Side-chain recognition between a minibinder and a sensory transduction regulator

The target was a sensory transduction regulator from Kandleria vitulina, or possibly one domain of that protein.

Target sequence: MKQDIIQSLTSFLTDVSIHYQKKDNIIHFPFYIEGKINEGATFIHVSEESYIVETGLPIEVHPEAFDLLTEFFIKINEKSEYGYFQLNEETHLISYIIKVNVHNTSLPRKVIEHSLLLPIEIYGAYGFANAIYYLLSNILTVDEALDFVRRDH

The starting design was a helical minibinder of 77 residues: MLDVELTEKERKALEKAIRLFKEYEEMIEKGKATEAYIKAAKKVLKDDDDFSDDEIFRLLKLIWLLFVRFQKELRER

This is the structural model for those sequences.
Amino acid sequence: MKQDIIQSLTSFLTDVSIHYQKKDNIIHFPFYIEGKINEGATFIHVSEESYIVETGLPIEVHPEAFDLLTEFFIKINEKSEYGYFQLNEETHLISYIIKVNVHNTSLPRKVIEHSLLLPIEIYGAYGFANAIYYLLSNILTVDEALDFVRRDH
Amino acid sequence: MLDVELTEKERKALEKAIRLFKEYEEMIEKGKATEAYIKAAKKVLKDDDDFSDDEIFRLLKLIWLLFVRFQKELRER
Repeated sequence: MKQDIIQSLTSFLTDVSIHYQKKDNIIHFPFYIEGKINEGATFIHVSEESYIVETGLPIEVHPEAFDLLTEFFIKINEKSEYGYFQLNEETHLISYIIKVNVHNTSLPRKVIEHSLLLPIEIYGAYGFANAIYYLLSNILTVDEALDFVRRDH
Repeated sequence: MLDVELTEKERKALEKAIRLFKEYEEMIEKGKATEAYIKAAKKVLKDDDDFSDDEIFRLLKLIWLLFVRFQKELRER
């Protein structure tokens, strides 16, 4: 049930001391990471048997960079197992998107942890926020940004 | 404002968010920016029950973008 999903998500957020806001079936919270882009926000939309987690950076992408960023995201997303990067061309916002399907209302804590925390680690510890910053600043090429995120950090 | 097409309801909500960010400017400058964003977003959504879940989801991301822009403008003063 939708309410069971909401309760599981909010209990997890409370357990890890993340201050969130909820309005109806929408949950959102900001987060902090280290790096050139040091903050972001997560937005969760809960449905009857699923939820979507969109984890975003505080960047408005100029249209001249759309092709560059799209090329980077296509190459990253080809090997992704859990989520994918998306550039929304209407809002100019970047998101890392995970959709979780919930069957029989059973929602393991490890699944919640991965859906809510892994995107933050991808941006911070795995260097994707820095790579995006360097790419958009014309400091790195797409190939160099790929090498950057594939390095052992 | 934003380049995206906005309904009148969305435009009014975003204008309210901007006013709240200006009201919370001192909080933002003192390193409580996250609290200011959360407080503003809560107030914008509290007074309007007409938004669907999809509209709330989109609106929160737009408020987030405006907050990011506000912080950048504040730092450049």

The site lay across several of the target's strands and their adjoining loops. Nonpolar side chains, including I26, P30, F43, P58 and L93, sat among polar and charged ones such as Q21, K23, H28, E54, E60 and E90. The binder met this surface mainly with its second and third helices.

None of these binders was made or assayed, and all structures and binding effects were computed. Each round compared a variant with the reference, the best design up to that point. Mutations always refer to the binder.

1. I38M replaced a helix 2 isoleucine that rested on target Q21, H28 and P30. The mutation was predicted to improve binding greatly. Methionine kept those contacts, reached target F29 and formed a backbone hydrogen bond with Q21, so its longer, flexible chain probably followed the strand surface better. This variant became the reference.

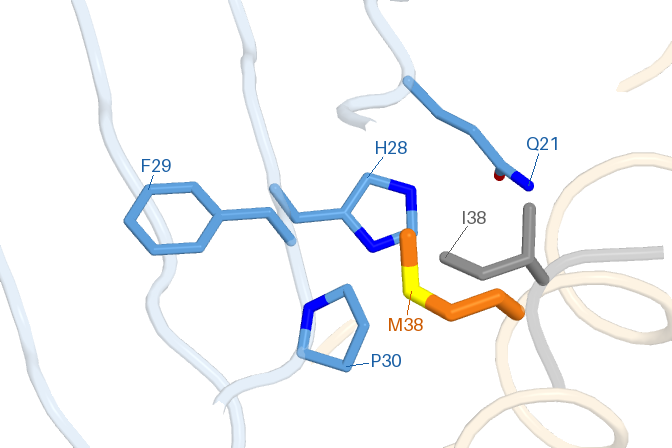
I38M beside target Q21, H28, F29 and P30, with the old side chain gray, the new one orange and target residues blue. Throughout, dashed lines are the polar contacts of just the one model drawn; the discussion ignores those that don't recur across predictions.

2. M38L exchanged that methionine, which spanned target Q21 and H28 through P30. In the model, the complex formed less readily. Leucine touched only target H19 and P30. Both branched residues had now ranked below methionine, suggesting that shape mattered beyond hydrophobicity. M38 stayed.

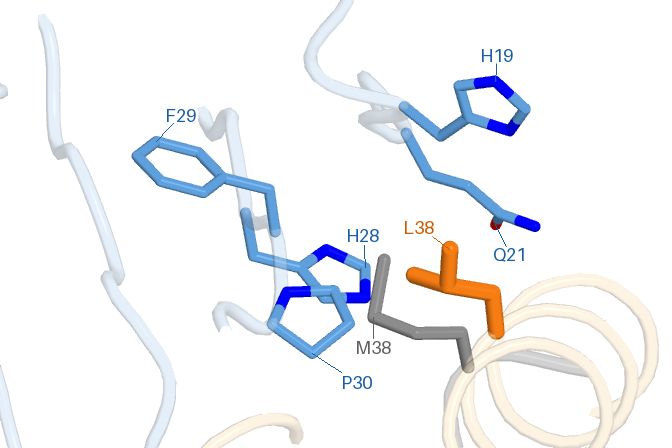
M38L with target H19, Q21, H28, F29 and P30.

3. L45D+L60H changed two leucines, one in helix 2 with a backbone hydrogen bond to target K23, the other in helix 3 against target H28 and F43. When introduced into the reference, the pair severely impaired predicted binding. Both new residues kept the old contacts, and H60 added target I26. The cost may have come from stripping water from polar groups, though neither mutation was examined alone.

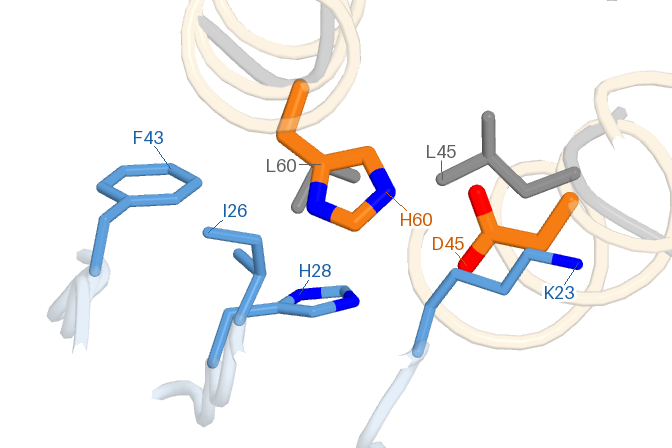
L60H and L45D with target K23, I26, H28 and F43.

4. F57E+R69N altered helix 3, where F57 covered target I26, F43, I44, H45 and E54, and R69 formed a salt bridge with target E60. Predicted affinity was sharply reduced. E57 hydrogen-bonded to target H45 but brought a negative charge near E54, while N69 found no lasting partner. Lost packing, repulsion and the missing bridge could all have contributed.

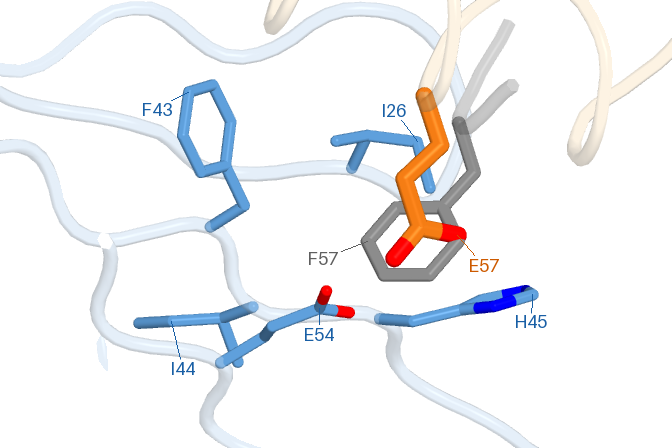
F57E with target I26, F43, I44, H45 and E54.

5. D53Y+L65Q also fell in helix 3. D53 hydrogen-bonded to target N25 near the like-charged D24, and L65 lay against target E60, T91 and L93. The pair was expected to weaken binding greatly. Y53 leaned on D24 and N25 without the hydrogen bond, and Q65 bonded to the backbone of T91. Losing the N25 bond or placing an amide beside L93 may have outweighed any relief of repulsion.

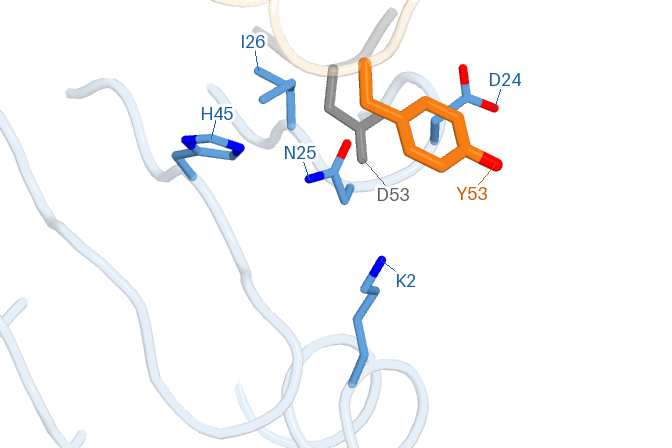
D53Y with target K2, D24, N25, I26 and H45.

6. R58V+V68L replaced two helix 3 residues, an arginine paired with target E90 and a valine touching target P58 and L93. The modelled complex formed far less readily. V58 had no stable contact, and L68 retained only P58. The broken salt bridge and a poorer fit of leucine were both plausible causes.

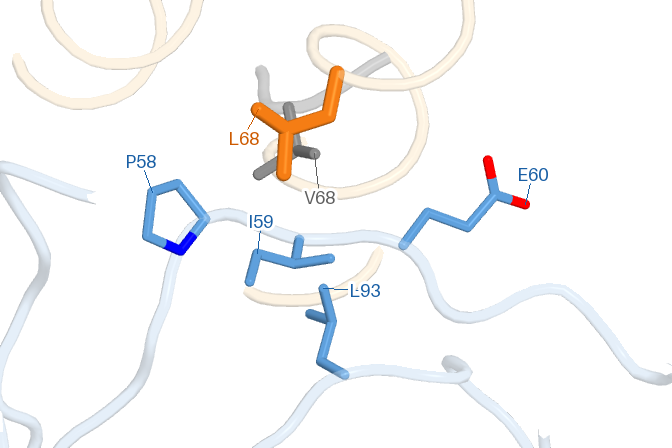
V68L with target P58, I59, E60 and L93.

7. D49Y+K61Y changed a loop aspartate bridged to target K23 and a helix 3 lysine that lay on target F43 and paired with E54. Together, the mutations severely impaired computed binding. The variant could not be placed reliably on the target, so its contacts were unknown. Neutral tyrosines could not have preserved either salt bridge, which may explain the result.

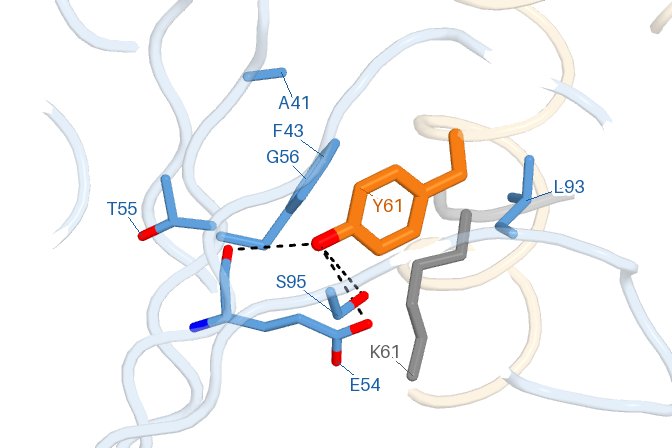
K61Y with nearby target residues, including F43, E54 and L93.

8. L65F+R69V replaced the leucine on target E60, T91 and L93 and the arginine paired with E60. Predicted affinity fell. F65 touched the same three residues, whereas V69 had no persistent partner. Either the bulk of the ring or the lost charge pair could have been responsible.

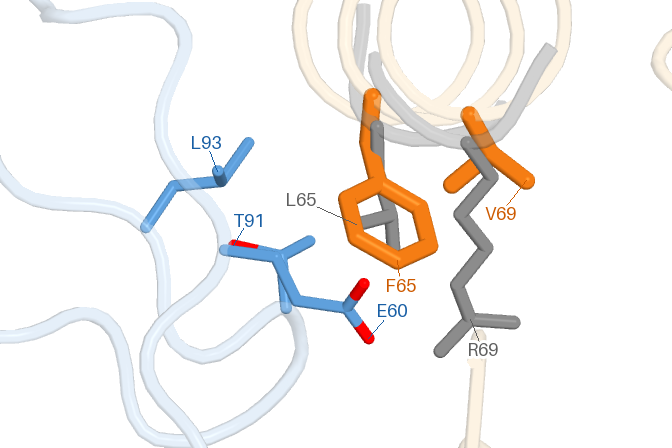
L65F and R69V with target E60, T91 and L93.

9. L45D+F57M changed the leucine at target K23 and the phenylalanine over target I26, F43, I44, H45 and E54. The pair was predicted to impair binding. D45 stayed on K23, while M57 no longer reached I44 or E54. Methionine probably covered this patch less well than a ring, although the aspartate may have shared the cost.

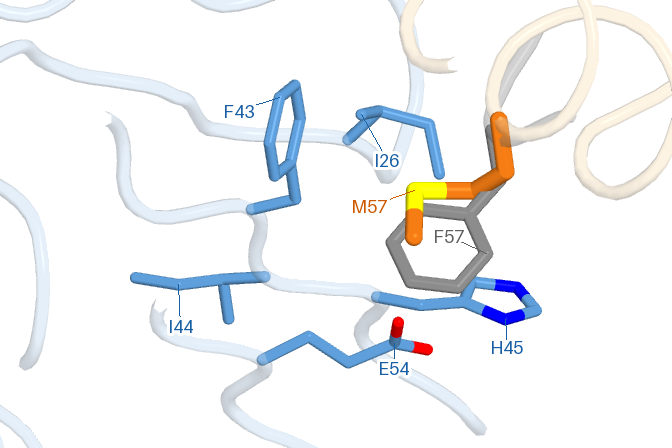
F57M with target I26, F43, I44, H45 and E54.

10. V4L+D53N altered a loop valine resting on target E90 and the aspartate bonded to target N25. The complex was computed to form less readily. L4 still touched E90, and N53 kept the hydrogen bond while removing the like charge near target D24. Binder I56 lost contact with D24, but the contacts offered no clear explanation.

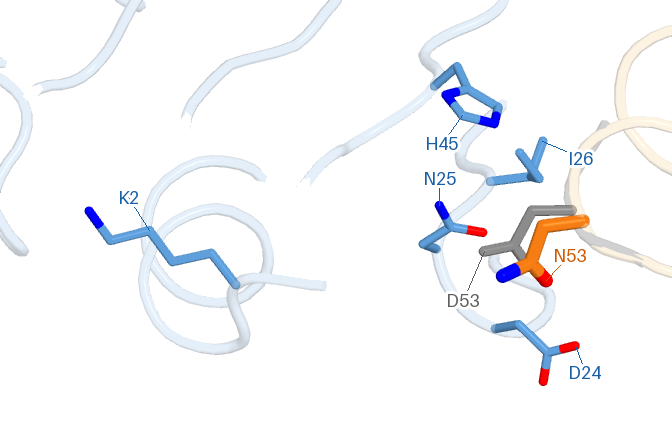
D53N with target K2, D24, N25, I26 and H45.

11. T34Q+V68I replaced a helix 2 threonine, which touched target P30 and hydrogen-bonded to E39, and the valine on target P58 and L93. Introduced together, they improved predicted binding. Q34 kept the threonine's partners, packed against target Y32 and hydrogen-bonded to both Y32 and the F31 backbone. I68 preserved the valine's contacts. Glutamine's reach was a plausible reason, though isoleucine might also have fitted more snugly. Both joined M38 in the reference.

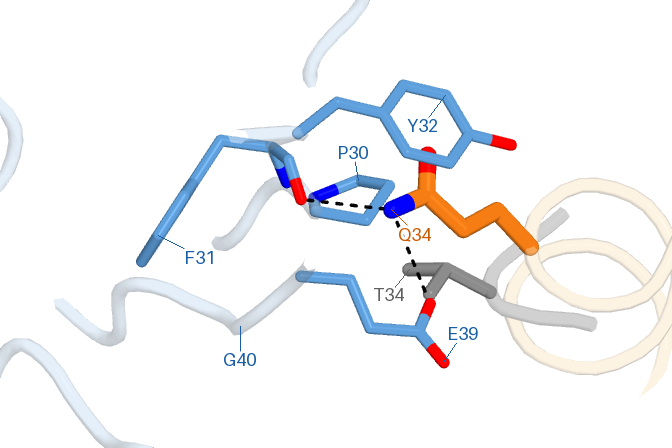
T34Q with target P30, F31, Y32, E39 and G40.

12. D48T changed a loop aspartate with no regular partner on the target. Predicted affinity was essentially unchanged. Threonine only grazed target K23, as might be expected of a peripheral position, and the reference kept D48.

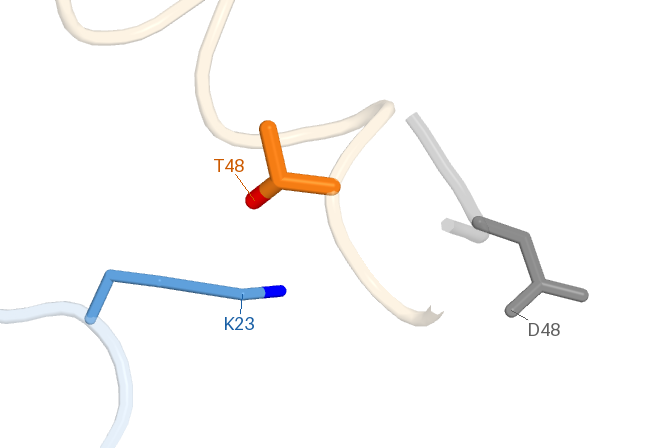
D48T near target K23, with the old binder superimposed on the new pose.

13. K61R+R69P replaced the lysine on target F43 and E54 and the arginine paired with target E60. The pair was predicted to impair binding severely. R61 kept the lysine's contacts and added target L93, while P69 lost the salt bridge. Proline lacks a backbone amide hydrogen and may have disturbed helix 3, but its effect was not separated from that of R61.

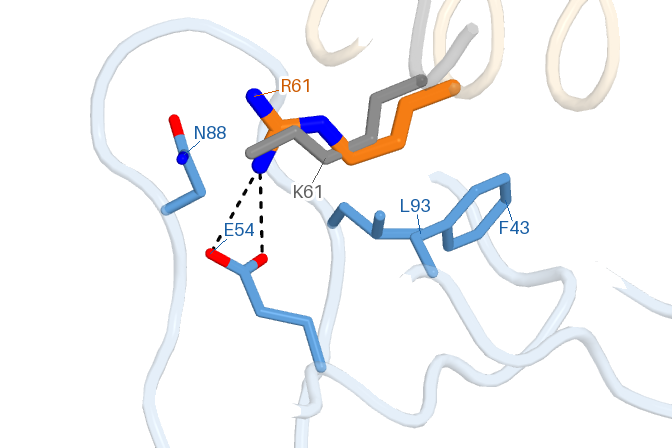
K61R with target F43, E54, N88 and L93.

14. A41V+D48T changed a helix 2 alanine that scarcely reached target Q21 and H28, along with the unpartnered loop aspartate. The modelled complex formed more readily. V41 settled against Q21, and T48 again brushed target K23. Binder Y37 gained a hydrogen bond to target H28, although binder Q34 and M38 each lost one. Since D48T alone had been neutral, the gain probably came from valine filling space left by alanine. Both mutations entered the reference.

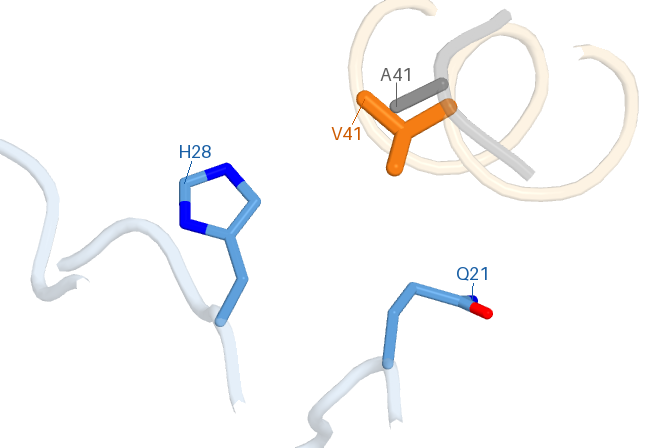
A41V with target Q21 and H28.

15. Q34V+V41D replaced the glutamine that met target P30, F31, Y32 and E39 and the valine on target Q21. In this binder, the pair impaired computed binding. V34 still packed locally but made no hydrogen bonds. D41 bonded to target H28, which binder Y37 no longer touched. The loss of glutamine's bonds or competition for H28 may have been the cause.

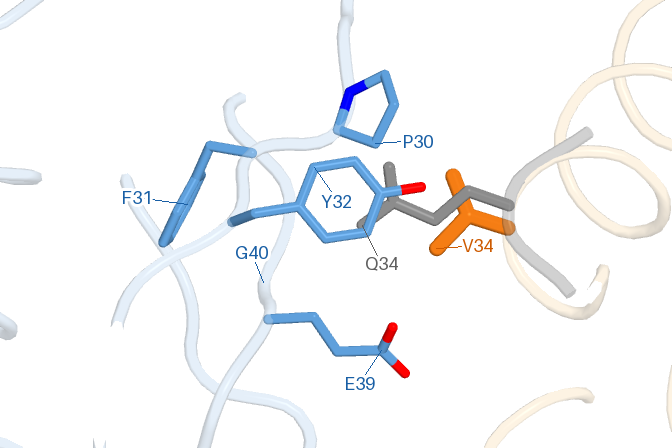
Q34V with target P30, F31, Y32, E39 and G40.

16. K61I+L65Y changed the lysine on target F43 and E54 and the leucine on target E60, T91 and L93. Predicted affinity was reduced. I61 kept F43 without the salt bridge, and Y65 hydrogen-bonded to E60 but left T91. The new bond apparently did not make up for the lost charge pair, the added bulk, or both.

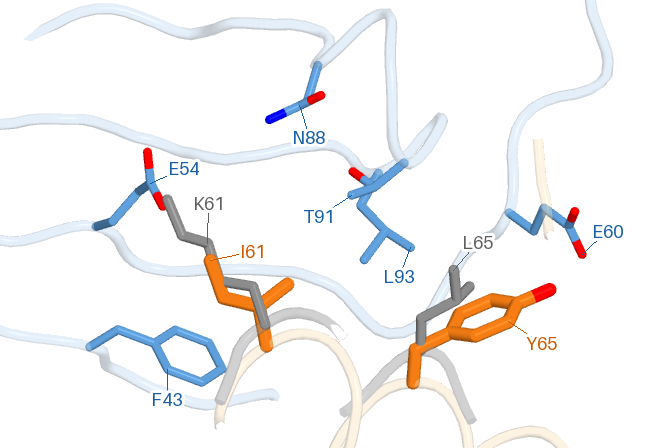
L65Y and K61I with target F43, E54, E60, N88, T91 and L93.

17. F57Y+R69A replaced the phenylalanine on the patch around target F43 and the arginine bridged to target E60. The pair was expected to make little difference to binding. Y57 retained all the ring's contacts and hydrogen-bonded to target E54, while A69 had no lasting contact. Either the new bond offset the lost bridge, or neither mattered much. The reference stood.

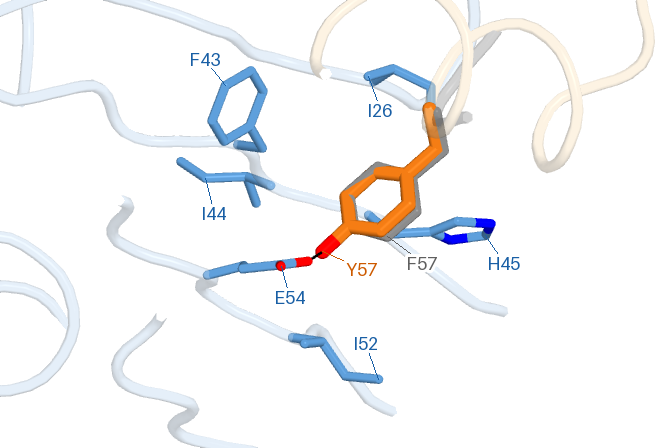
F57Y with target I26, F43, I44, H45, I52 and E54.

18. V4F+K43E changed the loop valine on target E90 and a helix 2 lysine with no stable target contact. In the model, the complex formed about as readily. F4 extended to target T91, and E43 remained unengaged. Both positions probably lay too far toward the margin for these changes to count, and neither mutation was retained.

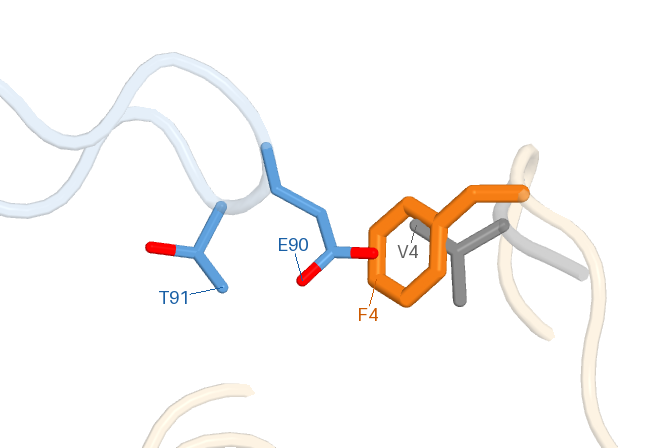
V4F with target E90 and T91.

19. E5D+K42E altered a loop glutamate without a regular target contact and a helix 2 lysine lying on target Q21. The pair had no appreciable effect on predicted binding. D5 stayed unengaged and E42 still lay on Q21, suggesting that this contact depended little on charge. The reference was kept.

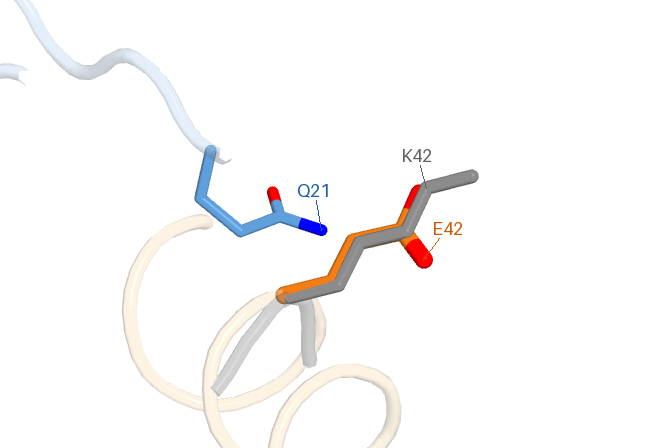
K42E with target Q21.

The highest-ranked variant was that of round 14, which carried T34Q+I38M+A41V+D48T+V68I. It had a confidently modelled interface and was predicted to bind far better than the starting design.

Its sequence: MLDVELTEKERKALEKAIRLFKEYEEMIEKGKAQEAYMKAVKKVLKDTDDFSDDEIFRLLKLIWLLFIRFQKELRER

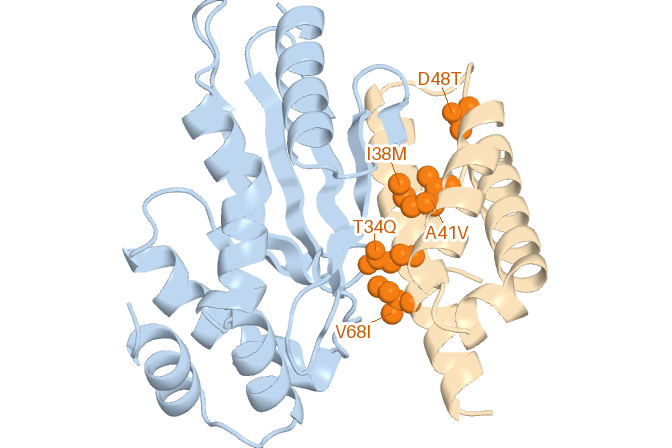
The whole final complex, with the target pale blue, the binder pale orange and side chains that differ from the start as orange spheres.

Along binder helix 2, the predictions favored side chains that reached the target's strands. Methionine at 38, over target Q21 and P30, outranked both isoleucine and leucine, and valine at 41 outranked alanine beside Q21. Glutamine at 34, able to hydrogen-bond around target F31 and E39, was favored jointly with isoleucine at 68 in helix 3, on target P58 and L93.

Along the rest of helix 3, the predictions favored nonpolar packing bordered by complementary charges. The best variant had an aromatic ring at 57, leucine at 60 and the never-varied tryptophan at 64 around target F43, with leucine at 65 against target L93. Binder D49, R58 and K61 paired with target K23, E90 and E54, respectively, and binder D53 hydrogen-bonded to target N25. The bridge from binder R69 to target E60 was dispensable at least when tyrosine occupied 57, and binder positions 5, 42, 43 and 48 tolerated the substitutions tried.

The predictions disfavored variants that put polar or charged groups at binder positions 41, 45, 60 or 65, removed the ring at 57, added one at 65, replaced D53, gave up the charges at 49, 58 or 61, or placed proline in helix 3. These cautions all came from paired mutations, so they applied more firmly to the combinations than to any single residue.